The target is the chemotaxis protein CheX from Sulfuricurvum sp.

Target sequence: MMLTYILKAAENFCIHQIRLPHQIITEFPKKRTLLAYLDIEAHDGEKYRTYIGCDETLLLCISEIFLGQEITDTETLRDMLLETTNMIVGSAKVLCEEDNCNTFNISTPHLLDSDSLDMPFDKYNTIHIADGEIFMALKAL

Starting nanobody, numbered sequentially along the chain: QVQLQESGGGLVQPGGSLRLSCAASGTSISLNPLGWYRQAPGKERELVASIFPFANTAYAESVEGRFTISRDNVKNTLYLQMNSLKPEDTAMYYCRDYVTDSWGQGTQVTVSS

This is the structural model for those sequences.
């Protein structure tokens, strides 16, 4: 299942990039969540929209890790959400290929201007890490 | 198999310049966030510069204005142009592909009189 690889990639992101303890839960995020999405196409022609969400506090932490400095502007946070989405789903593709699964192509990520999670997701998971949250979801297209 | 191979290190006098290269194979780096890190003896590995498909490039404060990160998608190669080198820049330099979580083996830069 595609979400399994995305979840594993998000866990690896927590372990290797953020380097703090994390916990997987099946509930929606409790904090305000900024969302991005990208579309994937499996080799069998199935298409999915993949969503990655983060709260603002965690995005600041991620940004400082990859930019090496404190940031104070919303535009940089939104760019780093796109980068986080790209990193997690791109890593999921690598994990899938290592397992000899039916791999997939990835589109460019885009921001959602809505922070509402009241949308028809097929599957989702949330990771708690420090006092932040990473949301990931999948919707068949 | 993804491999990253650094080159271009060496011995240089203070004020000199070097250009590091990181050749990637087994993956395309054109849309991947990438970084250069360095590790001086007895110190932790530290971020030097990052290049992103969607965000602006970023530099550690200690190298800003002196170092330039760039990539050549045709050659599938990441670069670090290092100008006005100082003895404190002496370190082993590593490239990293953030998507594949891959590191190169490193290239030594030594800035010495």
């Amino acid at each position: 299942m595609m979400l399994t690889y995305i979840l594993k990639a998000a866990e690896n992101f927590c372990i290797h990039q953020i380097r703090l303890p994390h916990q997987i839960i099946t509930e929606f995020p409790k904090k305000r969540t900024l969302l991005a999405y990208l579309d994937i196409e499996a080799h069998d022609g199935e298409k999915y929209r993949t969503y990655i969400g983060c709260d603002e506090t965690l995005l600041l932490c991620i940004s400082e890790i990859f930019l090496g400095q404190e940031i104070t502007d919303t535009e940089t946070l939104r760019d780093m959400l796109l980068e986080t989405t790209n990193m997690i789903v791109g890593s999921a593709k690598v994990l899938c290929e290592e397992d000899n699964c039916n791999t997939f192509n990835i589109s460019t990520p885009h921001l959602l201007d809505s922070d509402s999670l009241d949308m028809p997701f097929d599957k989702y998971n949330t990771i708690h890490i420090a006092d932040g949250e990473i949301f990931m979801a999948l919707k068949a297209l | 198999q993804v491999q990253l191979q650094e080159s271009g290190g060496g011995l240089v006098q203070p004020g000199g310049s070097l250009r590091l290269s990181c050749a990637a194979s087994g993956t395309s780096i054109s849309l991947n966030p990438l970084g250069w890190y360095r590790q001086a003896p007895g110190k932790e590995r530290e971020l030097v510069a990052s290049i992103f498909p969607f965000a602006n490039t970023a530099y550690a404060e200690s190298v800003e204005g002196r170092f330039t990160i760039s990539r050549d998608n045709v050659k599938n190669t990441l670069y670090l142009q290092m100008n006005s080198l100082k003895p404190e820049d002496t370190a082993m330099y590593y490239c990293r592909d953030y998507v594949t979580d891959s590191w190169g083996q490193g290239t030594q830069v030594t800035v010495s009189s």

All structures and binding changes here are computed predictions, not measurements.

## Round 1: position 54

Q: True or false: relative to the starting design, the binder swap F54Y is predicted to favor binding.

A: True, by a large margin. In CDR2, F54 lies against target L82, E83, N86, T108 and P109, with a backbone hydrogen bond to E83. Y54 keeps all but the L82 contact, and binder V99 gains a backbone hydrogen bond to target S91. The added hydroxyl may suit this partly polar patch. This variant becomes the parent, the best design so far.

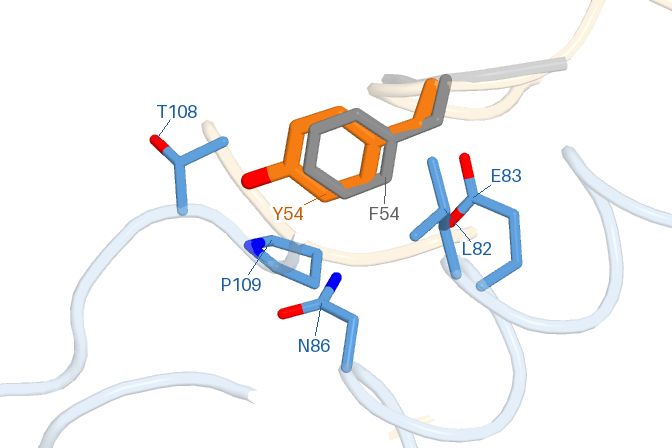
F54Y beside target L82, E83, N86, T108 and P109, with the old side chain gray, the new one orange and target residues blue. These views use one predicted model apiece and draw its polar contacts as dashes; the description keeps to bonds found in a majority of the models.

## Round 2: positions 33 and 53

Q: Is predicted binding diminished in the P33A/P53L variant?

A: No; it is enhanced. In CDR1, A33 keeps the proline's contact with target M87 and adds E83. In CDR2, P53 only grazes target E83 and N86, whereas L53 makes a backbone hydrogen bond to E83, plausibly using the amide hydrogen that proline lacks. Binder F52 also reaches target M87, while binder A55 loses its bond to E83. Neither swap can be credited alone, and both carry forward.

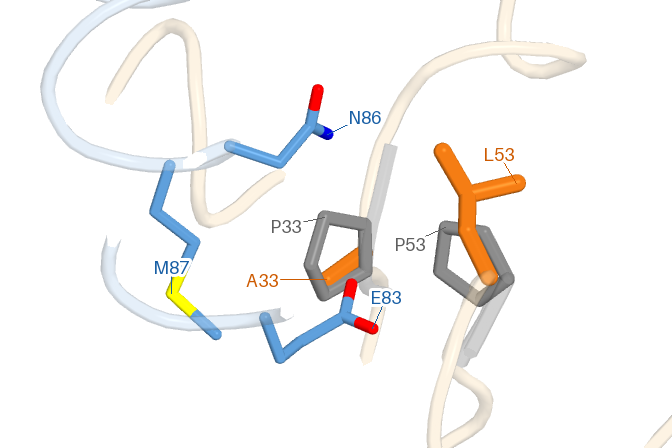
P33A/P53L with target E83, N86 and M87.

## Round 3: position 52

Q: Say whether F52R raises predicted binding.

A: It doesn't; it lowers it sharply. F52 in CDR2 nestles among target F66, L67, M80, E83 and M87. With arginine, the binder cannot be placed reliably. A positive charge probably suits this mostly hydrophobic patch poorly, despite the nearby glutamate. The parent stays.

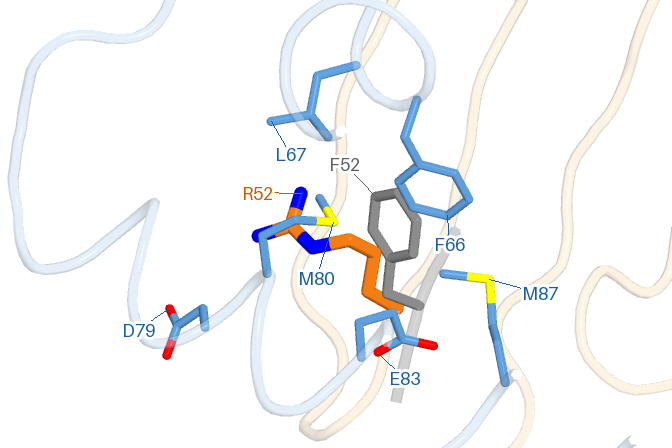
F52R with target F66, L67, D79, M80, E83 and M87.

## Round 4: position 50

Q: True or false: relative to the parent, S50Y would favor binding in the model.

A: False; it is predicted to disfavor binding strongly. S50 in CDR2 hydrogen-bonds to the backbone of target F66, and the tyrosine variant yields no trustworthy complex. A ring may be too bulky where serine approaches so closely. S50 remains.

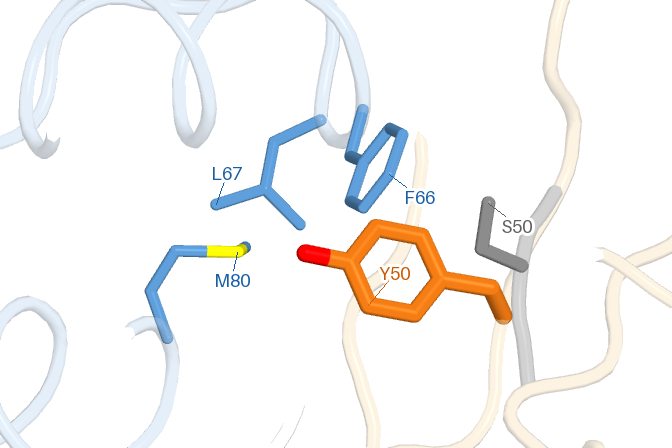
S50Y with target F66, L67 and M80.

## Round 5: positions 33 and 59

Q: Is modelled binding diminished in the A33M/Y59H variant?

A: Yes, greatly diminished. M33 adds target F66 to alanine's contacts with E83 and M87, but binder F52 loses M87, suggesting crowding. In CDR2, H59 only brushes target L67 and Q69, without the backbone hydrogen bond that Y59 makes to Q69. Binder A55 regains its bond to target E83. Either swap could cause the drop, and neither is kept.

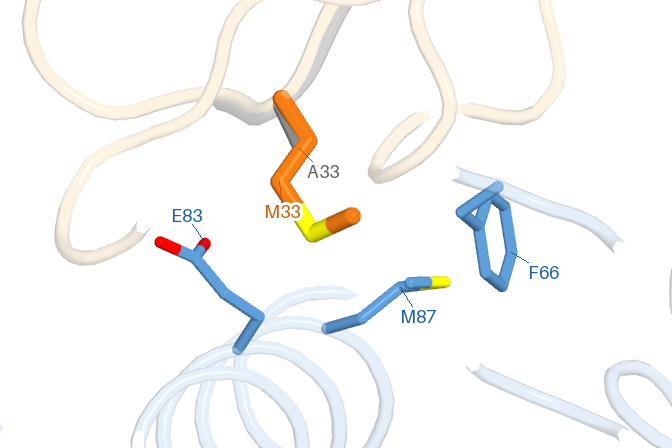
A33M with target F66, E83 and M87.

## Round 6: position 33

Q: Say whether A33K raises computed binding.

A: It doesn't; it lowers it steeply. A33 fits against target E83 and M87, but lysine leaves the binder's placement uncertain. Although it could in principle pair with E83, a long, charged side chain probably lacks room here. The parent is unchanged.

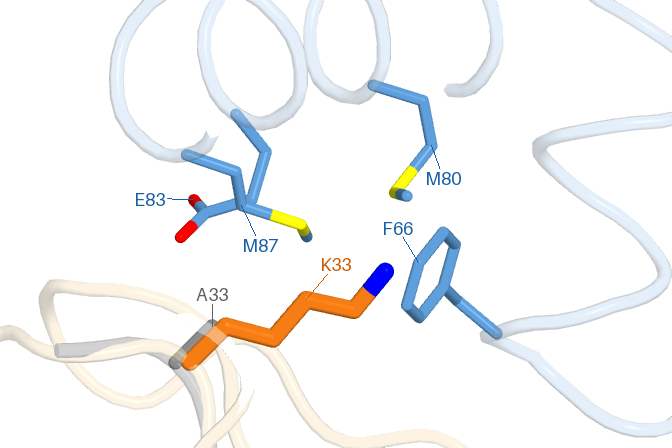
A33K, overlaid on the parent's pose, with target F66, M80, E83 and M87.

## Round 7: position 31

Q: True or false: relative to the parent, L31T is expected to favor binding.

A: False; predicted binding is essentially unaffected. L31 in CDR1 makes a backbone hydrogen bond to target N86, while T31 only skims that residue. Neither this bond nor the leucine side chain seems to contribute much. The parent keeps L31.

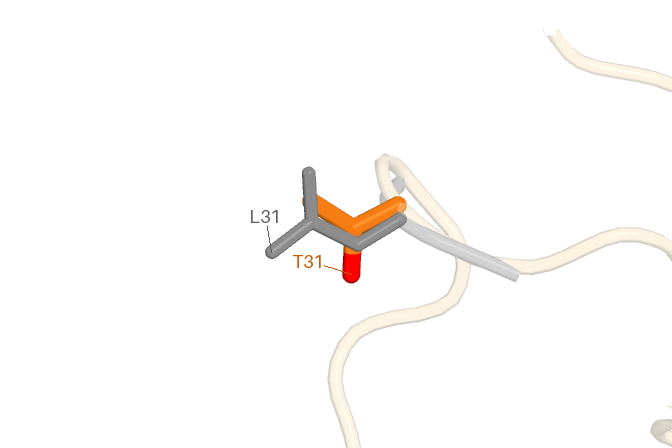
L31T, with no target residue close enough to be drawn.

## Round 8: position 54

Q: Is predicted binding diminished in the Y54F variant?

A: Yes, diminished. In the current parent, Y54 touches target L82, E83, N86, T108 and P109 and bonds to E83 through its backbone. F54 does exactly the same, so the contacts do not explain the difference. Still, this reversal agrees with round 1 in favoring the hydroxyl, and Y54 stays.

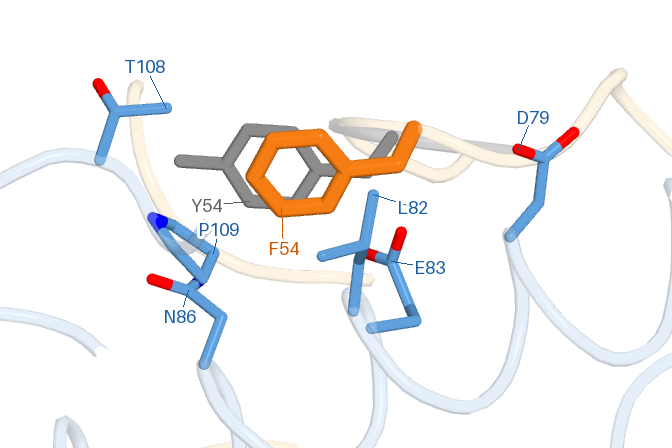
Y54F with target D79, L82, E83, N86, T108 and P109.

## Round 9: positions 52 and 98

Q: Say whether F52L/Y98V raises modelled binding.

A: It doesn't; it lowers it substantially. L52 retains target M80 and E83 but gives up F66, L67 and M87. In CDR3, V98 keeps tyrosine's contacts with target F66 and M87 and adds Q17. Binder R96 comes near the like charge of target R19, binder A33 loses target E83, and binder Y59 loses its bond to target Q69, though binder A55 bonds to E83 again. Removing two rings probably leaves the hydrophobic patch poorly covered, but their shares cannot be separated. Both swaps are dropped.

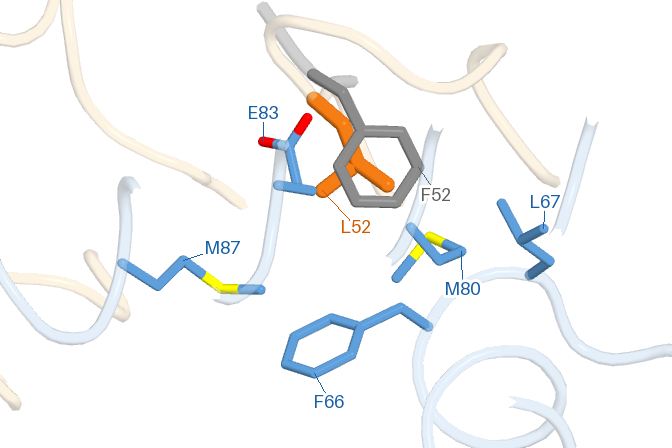
F52L with target F66, L67, M80, E83 and M87.

## Round 10: positions 50 and 99

Q: True or false: relative to the parent, S50D/V99Y is predicted to favor binding.

A: False; it would strongly disfavor it in the model, which finds no dependable arrangement. In the parent, S50 bonds to the backbone of target F66, while V99 in CDR3 rests against target M87 and G90 and makes a backbone hydrogen bond to S91. Aspartate may bury a charge, and tyrosine may overfill the close fit against the helix. Either could be responsible, and the parent stands.

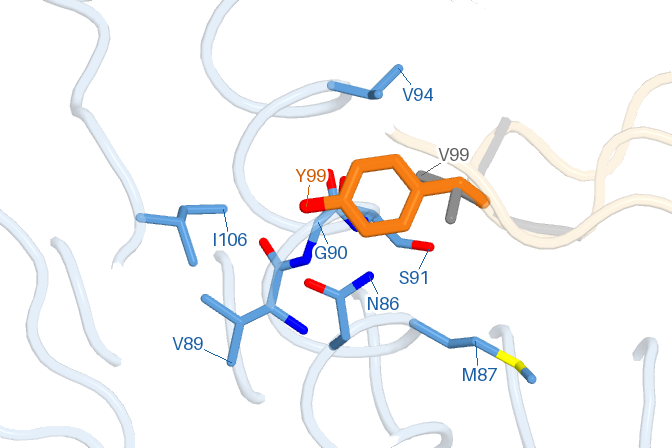
V99Y, overlaid on the parent's pose, with target N86, M87, V89, G90, S91, V94 and I106.

## Round 11: position 52

Q: Is computed binding diminished in the F52H variant?

A: Yes, severely. H52 still touches target F66 and E83 and adds a hydrogen bond to the F66 backbone, but loses L67, M80 and M87. Binder Y59 also loses its bond to target Q69. The new bond apparently cannot replace a larger, nonpolar ring. F52 is retained.

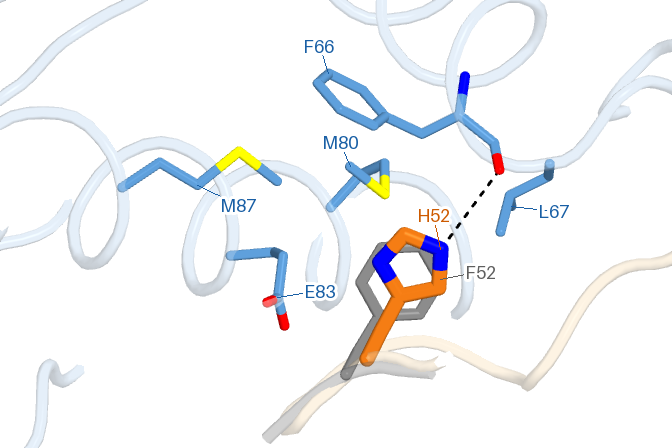
F52H with target F66, L67, M80, E83 and M87.

## Round 12: position 101

Q: Say whether D101L raises predicted binding.

A: It does. D101 in CDR3 touches and hydrogen-bonds to target H16, whereas L101 leans against target Q17. Aspartate is costly to strip of water, so an uncharged contact may be worth more here than its hydrogen bond. This variant becomes the parent.

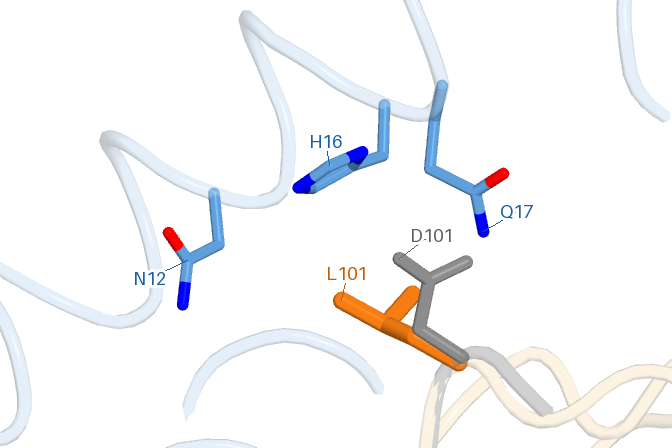
D101L with target N12, H16 and Q17.

## Round 13: position 52

Q: True or false: relative to the new parent, F52R would favor binding in the model.

A: False; predicted binding falls sharply again. F52 still contacts target F66, L67, M80, E83 and M87, and arginine again leaves the complex unresolved. The patch appears to need its hydrophobic ring with L101 present too, so the swap is discarded.

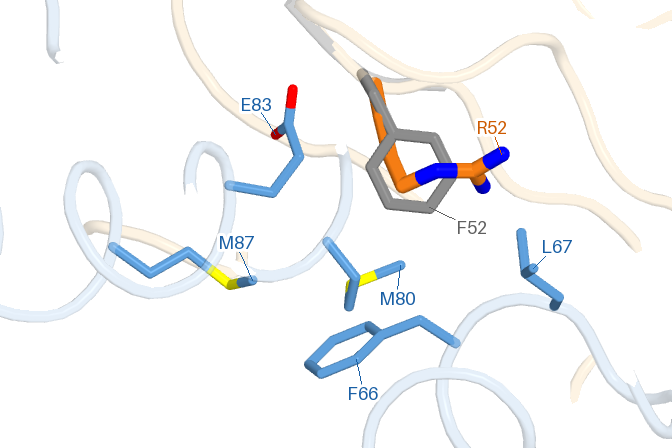
F52R with target F66, L67, M80, E83 and M87.

## Round 14: position 53

Q: Is modelled binding diminished in the L53V variant?

A: No, it is undiminished, staying about level. V53 keeps the backbone hydrogen bond to target E83, and binder A55 picks up a contact with target D79. This suggests that the backbone matters more than the side chain here. L53 stays.

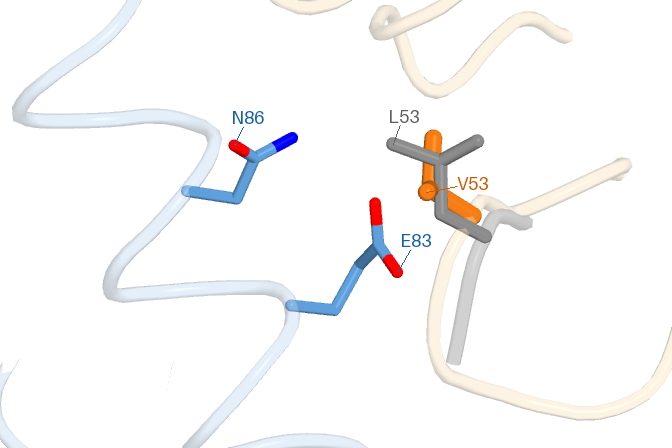
L53V with target E83 and N86.

## Round 15: position 98

Q: Say whether Y98F raises computed binding.

A: It doesn't; it lowers it. F98 keeps tyrosine's contacts with target F66 and M87 and adds a backbone hydrogen bond to Q17. Binder A33 and V99 gain contact with target M87, while binder Y54 loses target T108. These shifts do not clearly explain the decline. Y98 remains.

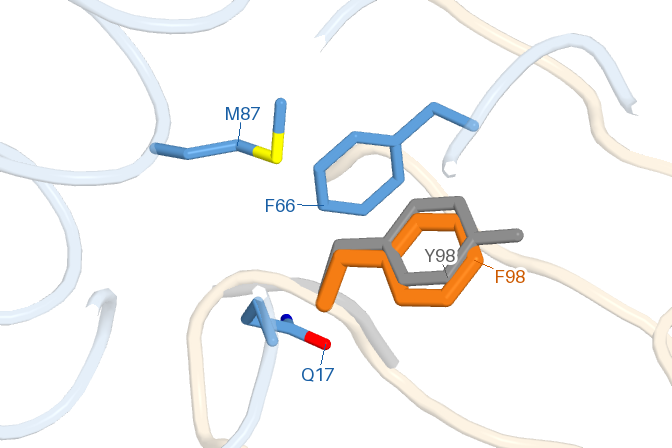
Y98F with target Q17, F66 and M87.

## Round 16: positions 98 and 100

Q: True or false: relative to the parent, Y98S/T100Y is expected to favor binding.

A: False; predicted binding drops far below the parent's. S98 keeps target M87 but loses F66. Also in CDR3, Y100 settles against target V94, which T100 hardly reaches, and binder Y54 loses target N86. Losing the ring at 98 is a plausible cause, though the swaps are not separated. Neither is kept.

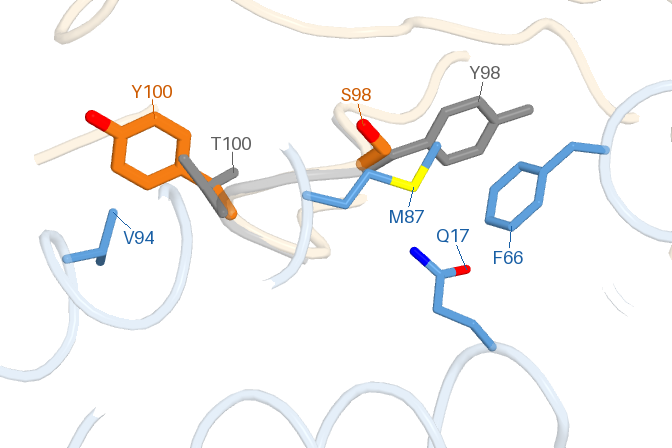
Y98S/T100Y with target Q17, F66, M87 and V94.

## The resulting design

The best design overall is the round 12 variant, P33A/P53L/F54Y/D101L. It is predicted to bind far better than the start, and its interface is modelled with confidence.

Final sequence: QVQLQESGGGLVQPGGSLRLSCAASGTSISLNALGWYRQAPGKERELVASIFLYANTAYAESVEGRFTISRDNVKNTLYLQMNSLKPEDTAMYYCRDYVTLSWGQGTQVTVSS

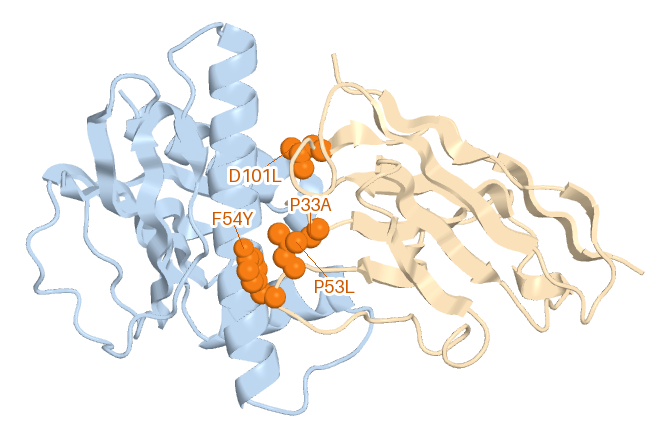
The final complex, with the target pale blue, the binder pale orange and side chains that differ from the start as orange spheres.

## What CheX wants from a binder

The predictions favor aromatic cover for the hydrophobic patch around target F66, L67, M80 and M87. Binder position 52 calls for phenylalanine, with arginine and histidine strongly disfavored. Tyrosine is preferred to phenylalanine both at binder 98, against target F66 and M87, and at binder 54, between target E83, N86, T108 and P109.

Close approaches appear to need small binder side chains: serine at 50, bonding to the target F66 backbone, and alanine at 33. Avoid tyrosine at 50 and lysine at 33. Valine at 99, against target G90, is a cautious choice, since its replacement comes only in a pair.

Binder 53 accepts leucine or valine, both making a backbone bond to target E83, and binder 31 tolerates threonine. At binder 101, beside target Q17, leucine is favored over aspartate. Above all, the predictions argue against trading hydrophobic contact at the center of the interface for a charge or an extra hydrogen bond.